# Design review of a nanobody against an MbtH-like protein

The starting design was a 126-residue nanobody modelled against an MbtH-like domain-containing protein from Streptomycetaceae. All structures and binding outcomes here were computed, and none was measured in an experiment.

Target sequence: MTTTSNTTSSNGTGAAGEPLVRVAEFRTDSRYRLVHFKDEGWKPLAPEEFEPEVKHHYPDLDPHDPVRVHWDDRPWQWPTWHPGEA

Starting nanobody: QVQLVESGGGLVQAGGSLRLSCAASGRIFMVIEMGWYRQAPGKQRELVAAISSRGRIEYGDFVKGRFTISRGNAKNTVYLQMNSLSVEDTAVYYCAAEVLTDKPSPGRPPSQYYYWGQGTQVTVSS

Co-folded model of the target and the binder:
């Protein structure tokens, strides 16, 4: 079996396949984005946690790669909601 | 289907300490964050402290190092240690939690909701 991932050209593999990282829709009623890692599932991440967590799962992945890191909407934005403001 | 039960409130003299506890139970896949909010008569509810499932902590500005939030050994339990209390700390203290209530499926994020406890009165006398 050939390695069909573009891991030998790690940035290229993301262009051809499913994203390794998916960020769910922005929600105004949370302080987190839900982030899916293909091999682990959904996790809630704060803004400062995102890049370290991506690198933890995929050390060779550029977190700014728009093909392998897919945002459902509002790339690189986090909600500023506080429950007490209601 | 999620219930938050607070305990530990009461009457205390200024300069004293109290420890609040909160436990979440019910239909819980994962607790993302738990925290404490307070509301005094005529004032808006304000953040006291919050702690995430990953250990991220945030305090309201008025806390100024006097309070400490922590997670307990029991799942879905949070504590608030309140020291150096003053009359301005008199309020109802509410536990709150952000909860994932269902098991996720591939391609569908889990449902997330905020839940509130009934509140526990803290009264600081001079």
């Amino acid at each position: 079996m050939t390695t069909t991932s573009n891991t030998t050209s790690s940035n290229g593999t993301g262009a051809a396949g499913e994203p390794l990282v998916r960020v769910a829709e922005f929600r105004t009623d949370s302080r987190y984005r839900l982030v899916h890692f293909k091999d682990e599932g959904w996790k809630p991440l704060a803004p400062e946690e995102f890049e370290p967590e991506v690198k933890h799962h995929y050390p060779d992945l550029d977190p700014h790669d728009p093909v392998r890191v897919h945002w459902d909407d509002r790339p690189w934005q986090w909600p500023t909601w506080h429950p007490g403001e209601a | 289907q999620v219930q938050l039960v607070e305990s530990g409130g009461g009457l205390v003299q200024a300069g004293g300490s109290l420890r609040l506890s909160c436990a979440a139970s019910g239909r819980i896949f994962m607790v993302i964050e738990m925290g404490w909010y307070r509301q005094a008569p005529g004032k808006q509810r304000e953040l006291v402290a919050a702690i995430s499932s990953r250990g991220r902590i945030e305090y309201g500005d008025f806390v100024k190092g006097r309070f400490t939030i922590s997670r307990g050994n029991a799942k879905n339990t949070v504590y608030l240690q309140m020291n150096s209390l003053s009359v301005e700390d008199t309020a109802v203290y509410y536990c709150a939690a952000e909860v994932l209530t269902d098991k996720p499926s591939p391609g569908r994020p889990p449902s997330q909701y905020y839940y509130w406890g009934q509140g526990t009165q803290v009264t600081v006398s001079s």

Residues are numbered sequentially along each chain, not by an antibody scheme, and all mutations were in the binder.

The binder's CDR3 lay across target A24, L34 and W42, touching them through the prolines P104, P109 and P110, while its E98 and Q112 hydrogen-bonded to target S30. In CDR1, E33 met target R31 and Y32. CDR2 supplied salt bridges, from R54 to target E49 and E53, from R56 to target E48, and from E58 to target R31. The framework rested against target P83 and G84.

## 1. R56→E and Q112→Y

The mutant carrying R56→E and Q112→Y was predicted to bind far worse than the start. It could not be placed reliably on the target, so its contacts are unknown. Reversing the charge beside target E48 plausibly caused repulsion, and tyrosine may not have fitted where Q112 had hydrogen-bonded to target R27 and S30.

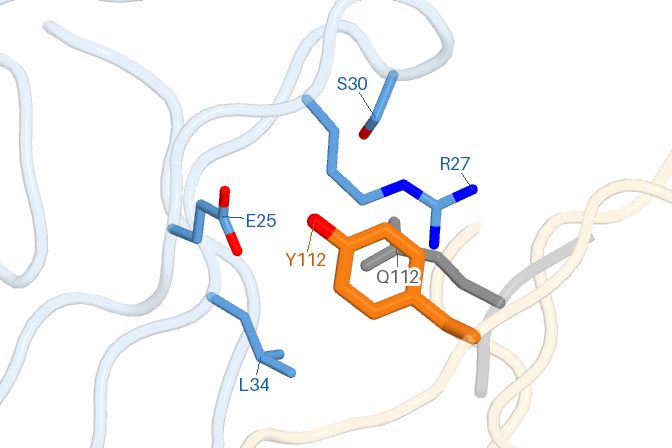
Q112→Y with target E25, R27, S30 and L34; close-ups show the old side chain in gray, the new one in orange and target residues in blue. Each close-up shows one of several predicted models, with close polar atoms joined by dashes; a bond that most other predictions lack is treated as absent in the text.

## 2. R56→I and R108→W

Predicted affinity fell with R56→I and R108→W. Isoleucine touched target E49 but could not replace the arginine's salt bridge to target E48. In CDR3, the backbone hydrogen bond from position 108 to target W42 gave way to a glancing contact. Either loss could have been responsible, and the start remained the running best.

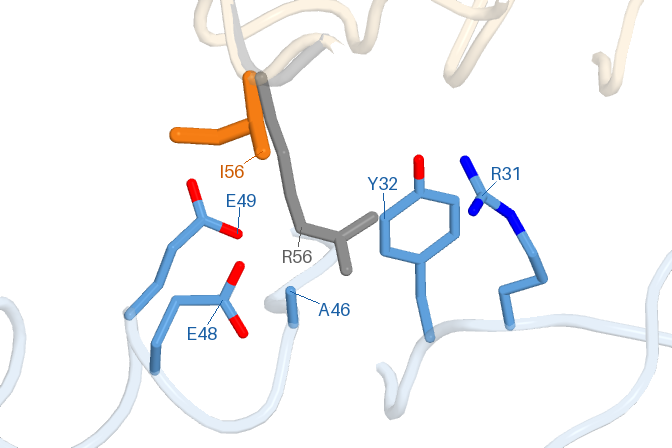
R56→I with target R31, Y32, A46, E48 and E49.

## 3. E98→D

E98→D, in CDR3, outperformed the start in silico and became the running best. Aspartate kept the charge and the hydrogen bond to target S30 on a side chain one carbon shorter, and binder Y114 gained contact with target D29. The shorter acid may have let CDR3 settle more comfortably against this target loop.

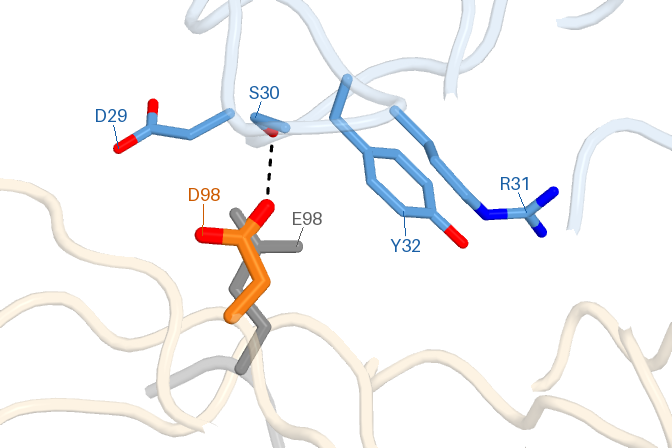
E98→D beside target D29, S30, R31 and Y32.

## 4. E33→L

With E33→L in CDR1, predicted affinity fell steeply, and the mutation was dropped. The glutamate had formed a salt bridge with target R31 and a hydrogen bond with target Y32. Leucine's side chain can make neither, which may explain why no dependable binding pose emerged.

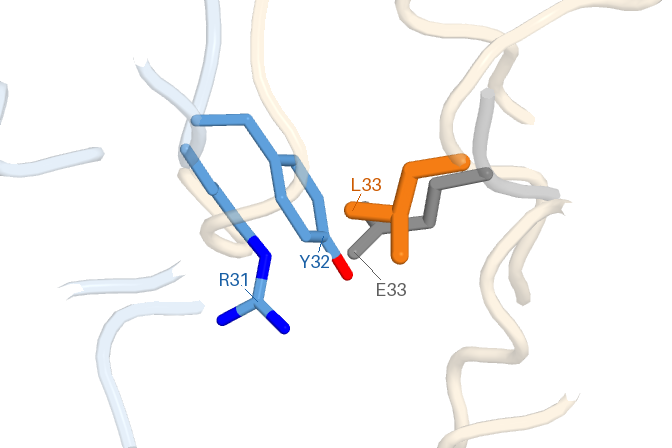
E33→L with target R31 and Y32, the mutant overlaid on the earlier design's pose.

## 5. S111→E

S111→E left predicted affinity essentially unchanged and was not adopted at this step. Neither side chain at this CDR3 position made lasting contact with the target, consistent with the added charge mattering little. Elsewhere, binder P109 picked up target R22, while binder Y114 lost target W81.

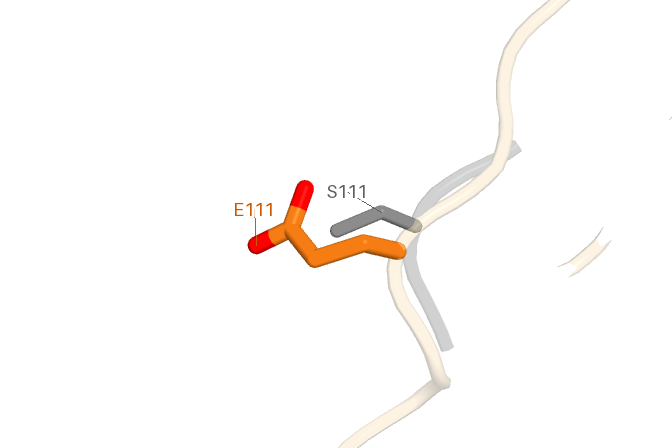
S111→E, with no target residue near enough to be drawn.

## 6. S53→Y, P106→S, S111→E and Y113→G

Together, S53→Y, P106→S, S111→E and Y113→G were predicted to bind more tightly, and all four entered the running best. In CDR2, S53 had only grazed target P44, whereas tyrosine lay against that proline and hydrogen-bonded to its backbone. Binder M30 also reached target P44, and binder Q112 gained a hydrogen bond to target R27 while leaving target L34.

The three CDR3 positions had little or no target contact before or after. Aromatic rings sit well on proline, making Y53 the most visible explanation, but it was never introduced alone and a change in CDR3 shape could have contributed.

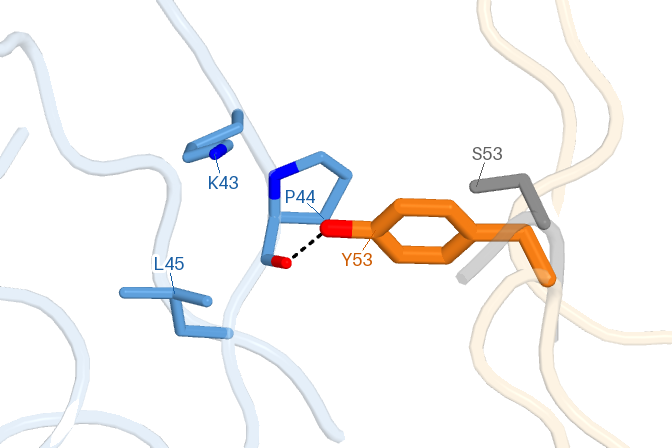
S53→Y beside target K43, P44 and L45.

## 7. L100→F and S105→Y

The CDR3 pair L100→F and S105→Y underperformed the running best in silico and was set aside. Phenylalanine kept leucine's contact with target L34 and extended to target P44, but binder M30 lost its own contact there. Y105 lacked the backbone hydrogen bond that serine had made to target W42. The added bulk seemed to displace more than it supplied.

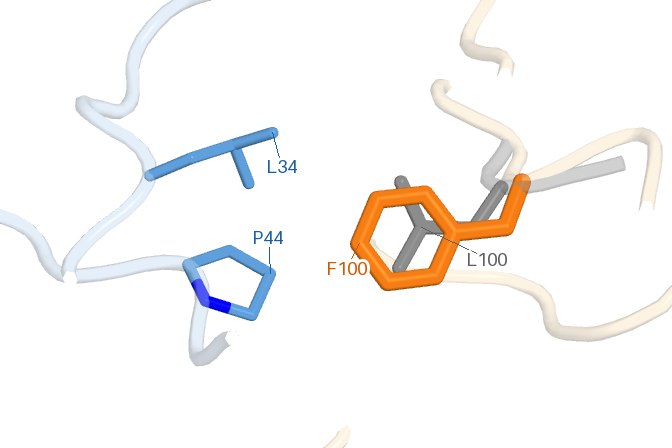
L100→F with target L34 and P44.

## 8. S52→W, R54→Y, S105→F and Y114→L

The mutant with S52→W, R54→Y, S105→F and Y114→L was predicted to bind far more weakly and went no further. Y54 lost the arginine's salt bridges to target E49 and E53, and F105 lost the backbone hydrogen bond to target W42. W52 still touched target Y32, but binder E33 no longer did, perhaps crowded out by the large ring. L114 retained target P83 and added target W81. With so much disturbed, no single mutation could be blamed.

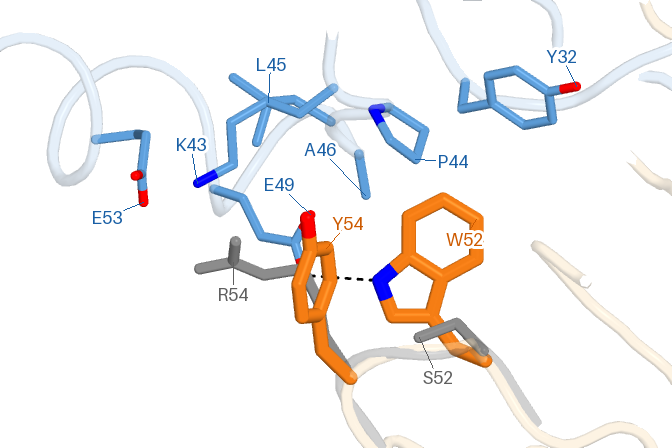
R54→Y and S52→W with target Y32, K43, P44, L45, A46, E49 and E53.

## 9. E33→V, Y53→V, R108→Y and P109→M

Combining E33→V, Y53→V, R108→Y and P109→M made predicted affinity fall sharply, so the running best stood. No trustworthy pose was found. The original residues had engaged target R31, Y32, P44, W42 and A24, so all three binder loops were altered at contact sites. Losing the acid at position 33 may have sufficed, given the result of E33→L.

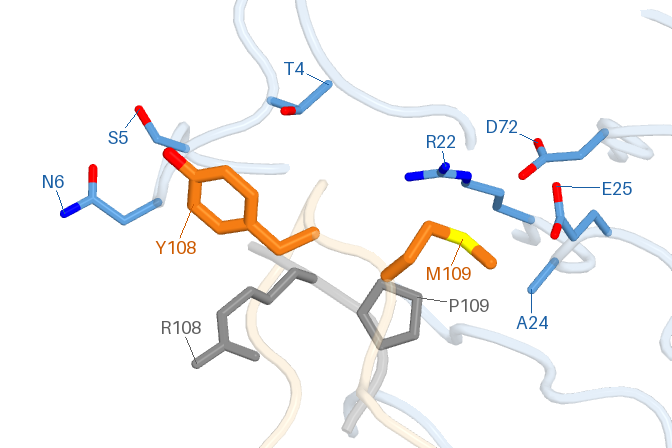
P109→M and R108→Y with target residues including R22, A24 and E25.

## 10. R56→N and D98→I

R56→N with D98→I was predicted to bind worse and was not kept. Asparagine hydrogen-bonded to target E49 in place of the salt bridge to target E48. Isoleucine touched target S30 and Y32 but lost the hydrogen bond to the serine, and binder Q112 gave up a hydrogen bond to target R27. Both mutations removed a charge from a polar site that probably suited it.

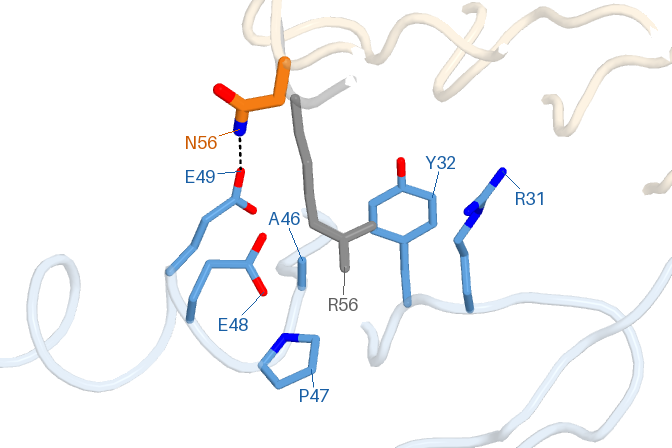
R56→N with target R31, Y32, A46, P47, E48 and E49.

## 11. D98→E

The reversion D98→E underperformed in silico, so aspartate stayed. Glutamate still hydrogen-bonded to target S30 and even added a bond to the backbone of target R31, while binder R54 lost some packing against target E53. The local contacts did not explain the decline, but it agreed with mutant 3 in favoring the shorter acid.

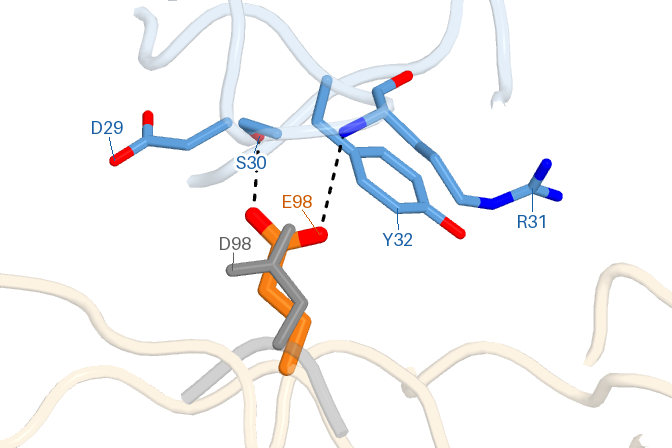
D98→E beside target D29, S30, R31 and Y32.

## 12. E33→D

Predicted affinity fell with E33→D, and glutamate was retained. Aspartate preserved the salt bridge to target R31 and the hydrogen bond to target Y32. However, packing was lost between binder S52 and target Y32, and between binder D98 and target S30. Reaching the same partners with a shorter side chain may have pulled the neighbors out of position.

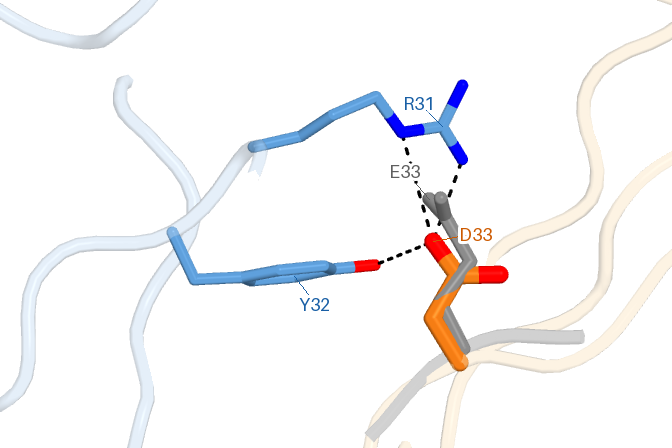
E33→D with target R31 and Y32.

## 13. R54→L

The single mutant R54→L was predicted to bind far worse and was discarded. Leucine still touched target E49, but the salt bridges to target E49 and E53 vanished, as did the hydrogen bond from binder Y53 to target P44. Pairing with this acidic helix apparently outweighed any repulsion between the arginine and nearby target K43.

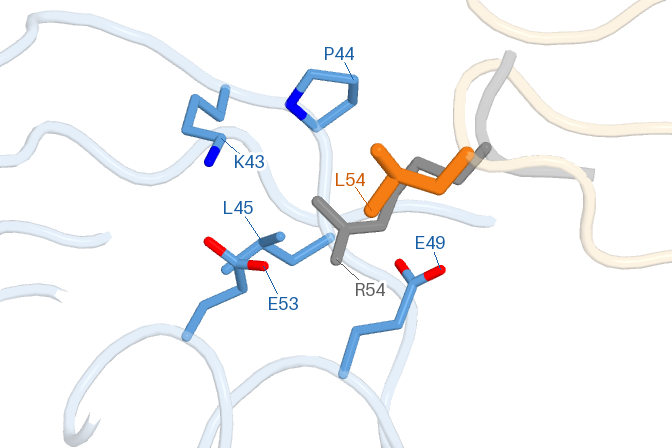
R54→L with target K43, P44, L45, E49 and E53.

## 14. S52→A and R108→Y

S52→A plus R108→Y underperformed the running best by a wide margin in silico, and neither was kept. Alanine only skimmed target Y32, where serine had sat closely, and binder Y53 lost its hydrogen bond to target P44. Y108 preserved the backbone hydrogen bond to target W42. These modest changes did not fully account for so large a fall.

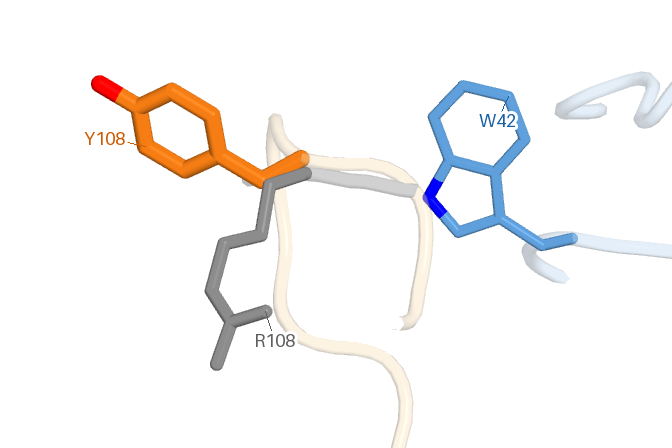
R108→Y beside target W42.

## 15. S52→T and S106→P

With S52→T and the reversion S106→P, the nanobody was predicted to bind more weakly, leaving the running best unchanged. Threonine made only faint contact with target Y32, and binder R56 came away from target A46. Position 106 brushed target H36 and W42 as either residue. The contacts hinted at a poor fit for the branched threonine, though its effect was not isolated.

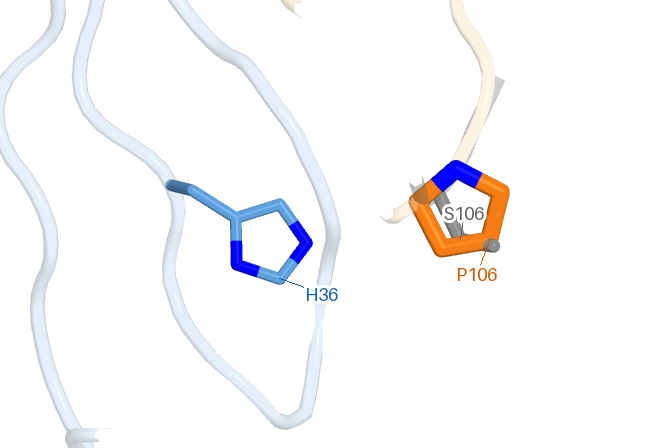
S106→P beside target H36.

## 16. M30→L and K103→P

Predicted affinity rose with M30→L and K103→P, and both joined the running best. In CDR1, leucine rested on target P44 as methionine had, while position 103 in CDR3 had no stable target contact either way. Binder E33 lost its salt bridge to target R31, so the contacts offered no clear reason for the gain. Leucine is less flexible than methionine and proline restricts the backbone, so either might have lowered the cost of holding the bound shape.

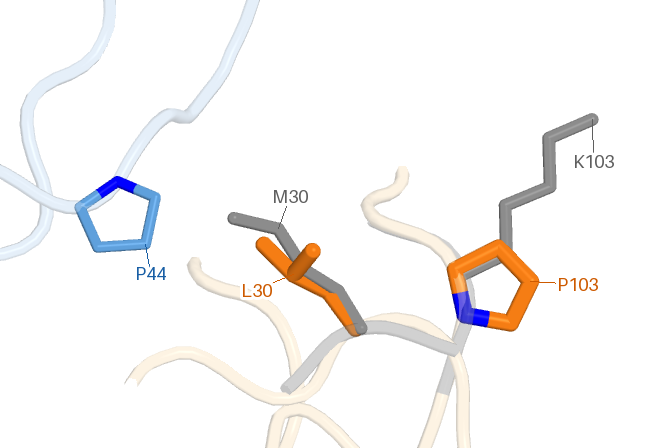
M30→L and K103→P with target P44.

## 17. D98→E and Q112→R

The mutant bearing D98→E and Q112→R was predicted to bind much more weakly and was dropped. Q112 had hydrogen-bonded to target R27 and S30, whereas arginine lost those bonds and placed a positive charge beside target R27. E98 kept its bond to target S30, but had already proved less favorable than aspartate, so both mutations probably contributed. The salt bridge from binder E33 to target R31 returned without rescuing the design.

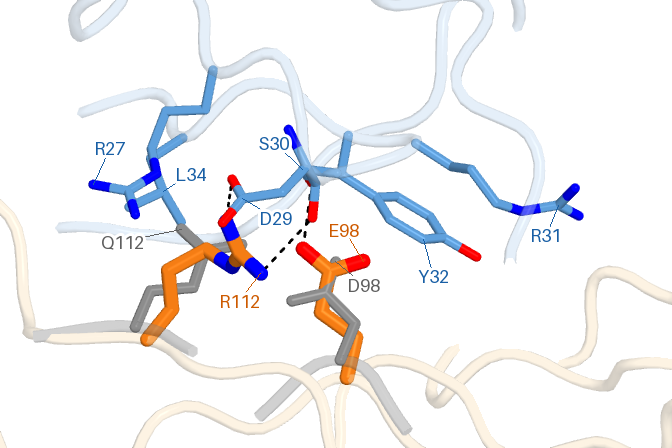
Q112→R and D98→E with target R27, D29, S30, R31, Y32 and L34.

## 18. S52→R, Y53→L, R56→Y and Q112→R

The combination of S52→R, Y53→L, R56→Y and Q112→R was predicted to bind worse and was not carried forward. R52 and R112 sat near the like charges of target R31 and R27, respectively, although R112 also formed a salt bridge with target D29. L53 lost the hydrogen bond to target P44 but made one through its backbone to target Y32. Y56 had no lasting contact, forfeiting the salt bridge to target E48. The new interactions apparently did not cover the losses.

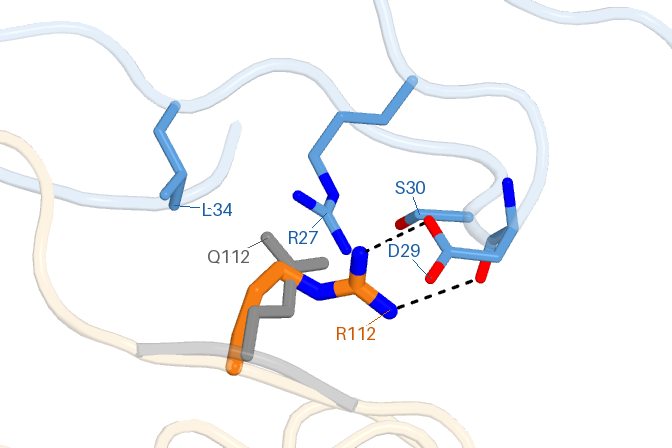
Q112→R with target R27, D29, S30 and L34.

## The final design

Mutant 16 was the best overall and was predicted to bind far better than the start, with a confidently modelled interface. It carried M30→L, S53→Y, E98→D, K103→P, P106→S, S111→E and Y113→G.

Final nanobody: QVQLVESGGGLVQAGGSLRLSCAASGRIFLVIEMGWYRQAPGKQRELVAAISYRGRIEYGDFVKGRFTISRGNAKNTVYLQMNSLSVEDTAVYYCAADVLTDPPSSGRPPEQGYYWGQGTQVTVSS

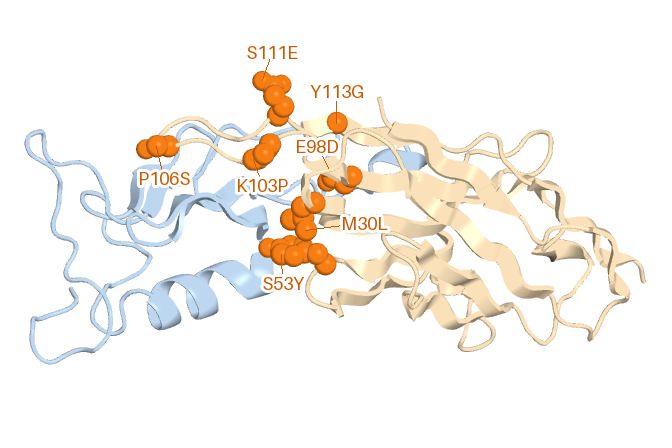
The final complex, with the target in pale blue, the binder in pale orange and side chains that differ from the start as orange spheres.

## What this target wants from a binder

The predictions favored positive charge in CDR2, facing the target's acidic E48, E49 and E53. The evidence was strongest for binder R54, whose replacement alone was very costly. Every mutant lacking binder R56 also fared worse, though each carried other mutations.

Along the target loop from R27 to Y32, the predictions favored polar side chains of particular lengths: glutamate at binder position 33, aspartate at 98 and, on less direct evidence, glutamine at 112 and a small serine at 52. Swapping one acid for the other mattered even when the direct bonds survived.

Around target A24, L34, W42 and P44, the best model relied on packing from binder L30, I32, Y53 and L100 and the prolines at 104, 109 and 110, along with backbone hydrogen bonding. These contributions were not tested singly. Binder position 111 accepted either serine or glutamate.

The predictions argued against hydrophobic replacements for binder E33 or R54. From combined mutations only, they also cautioned against new positive charge beside target R27 or R31, and against bulky aromatic side chains at binder positions 100, 105 and 108.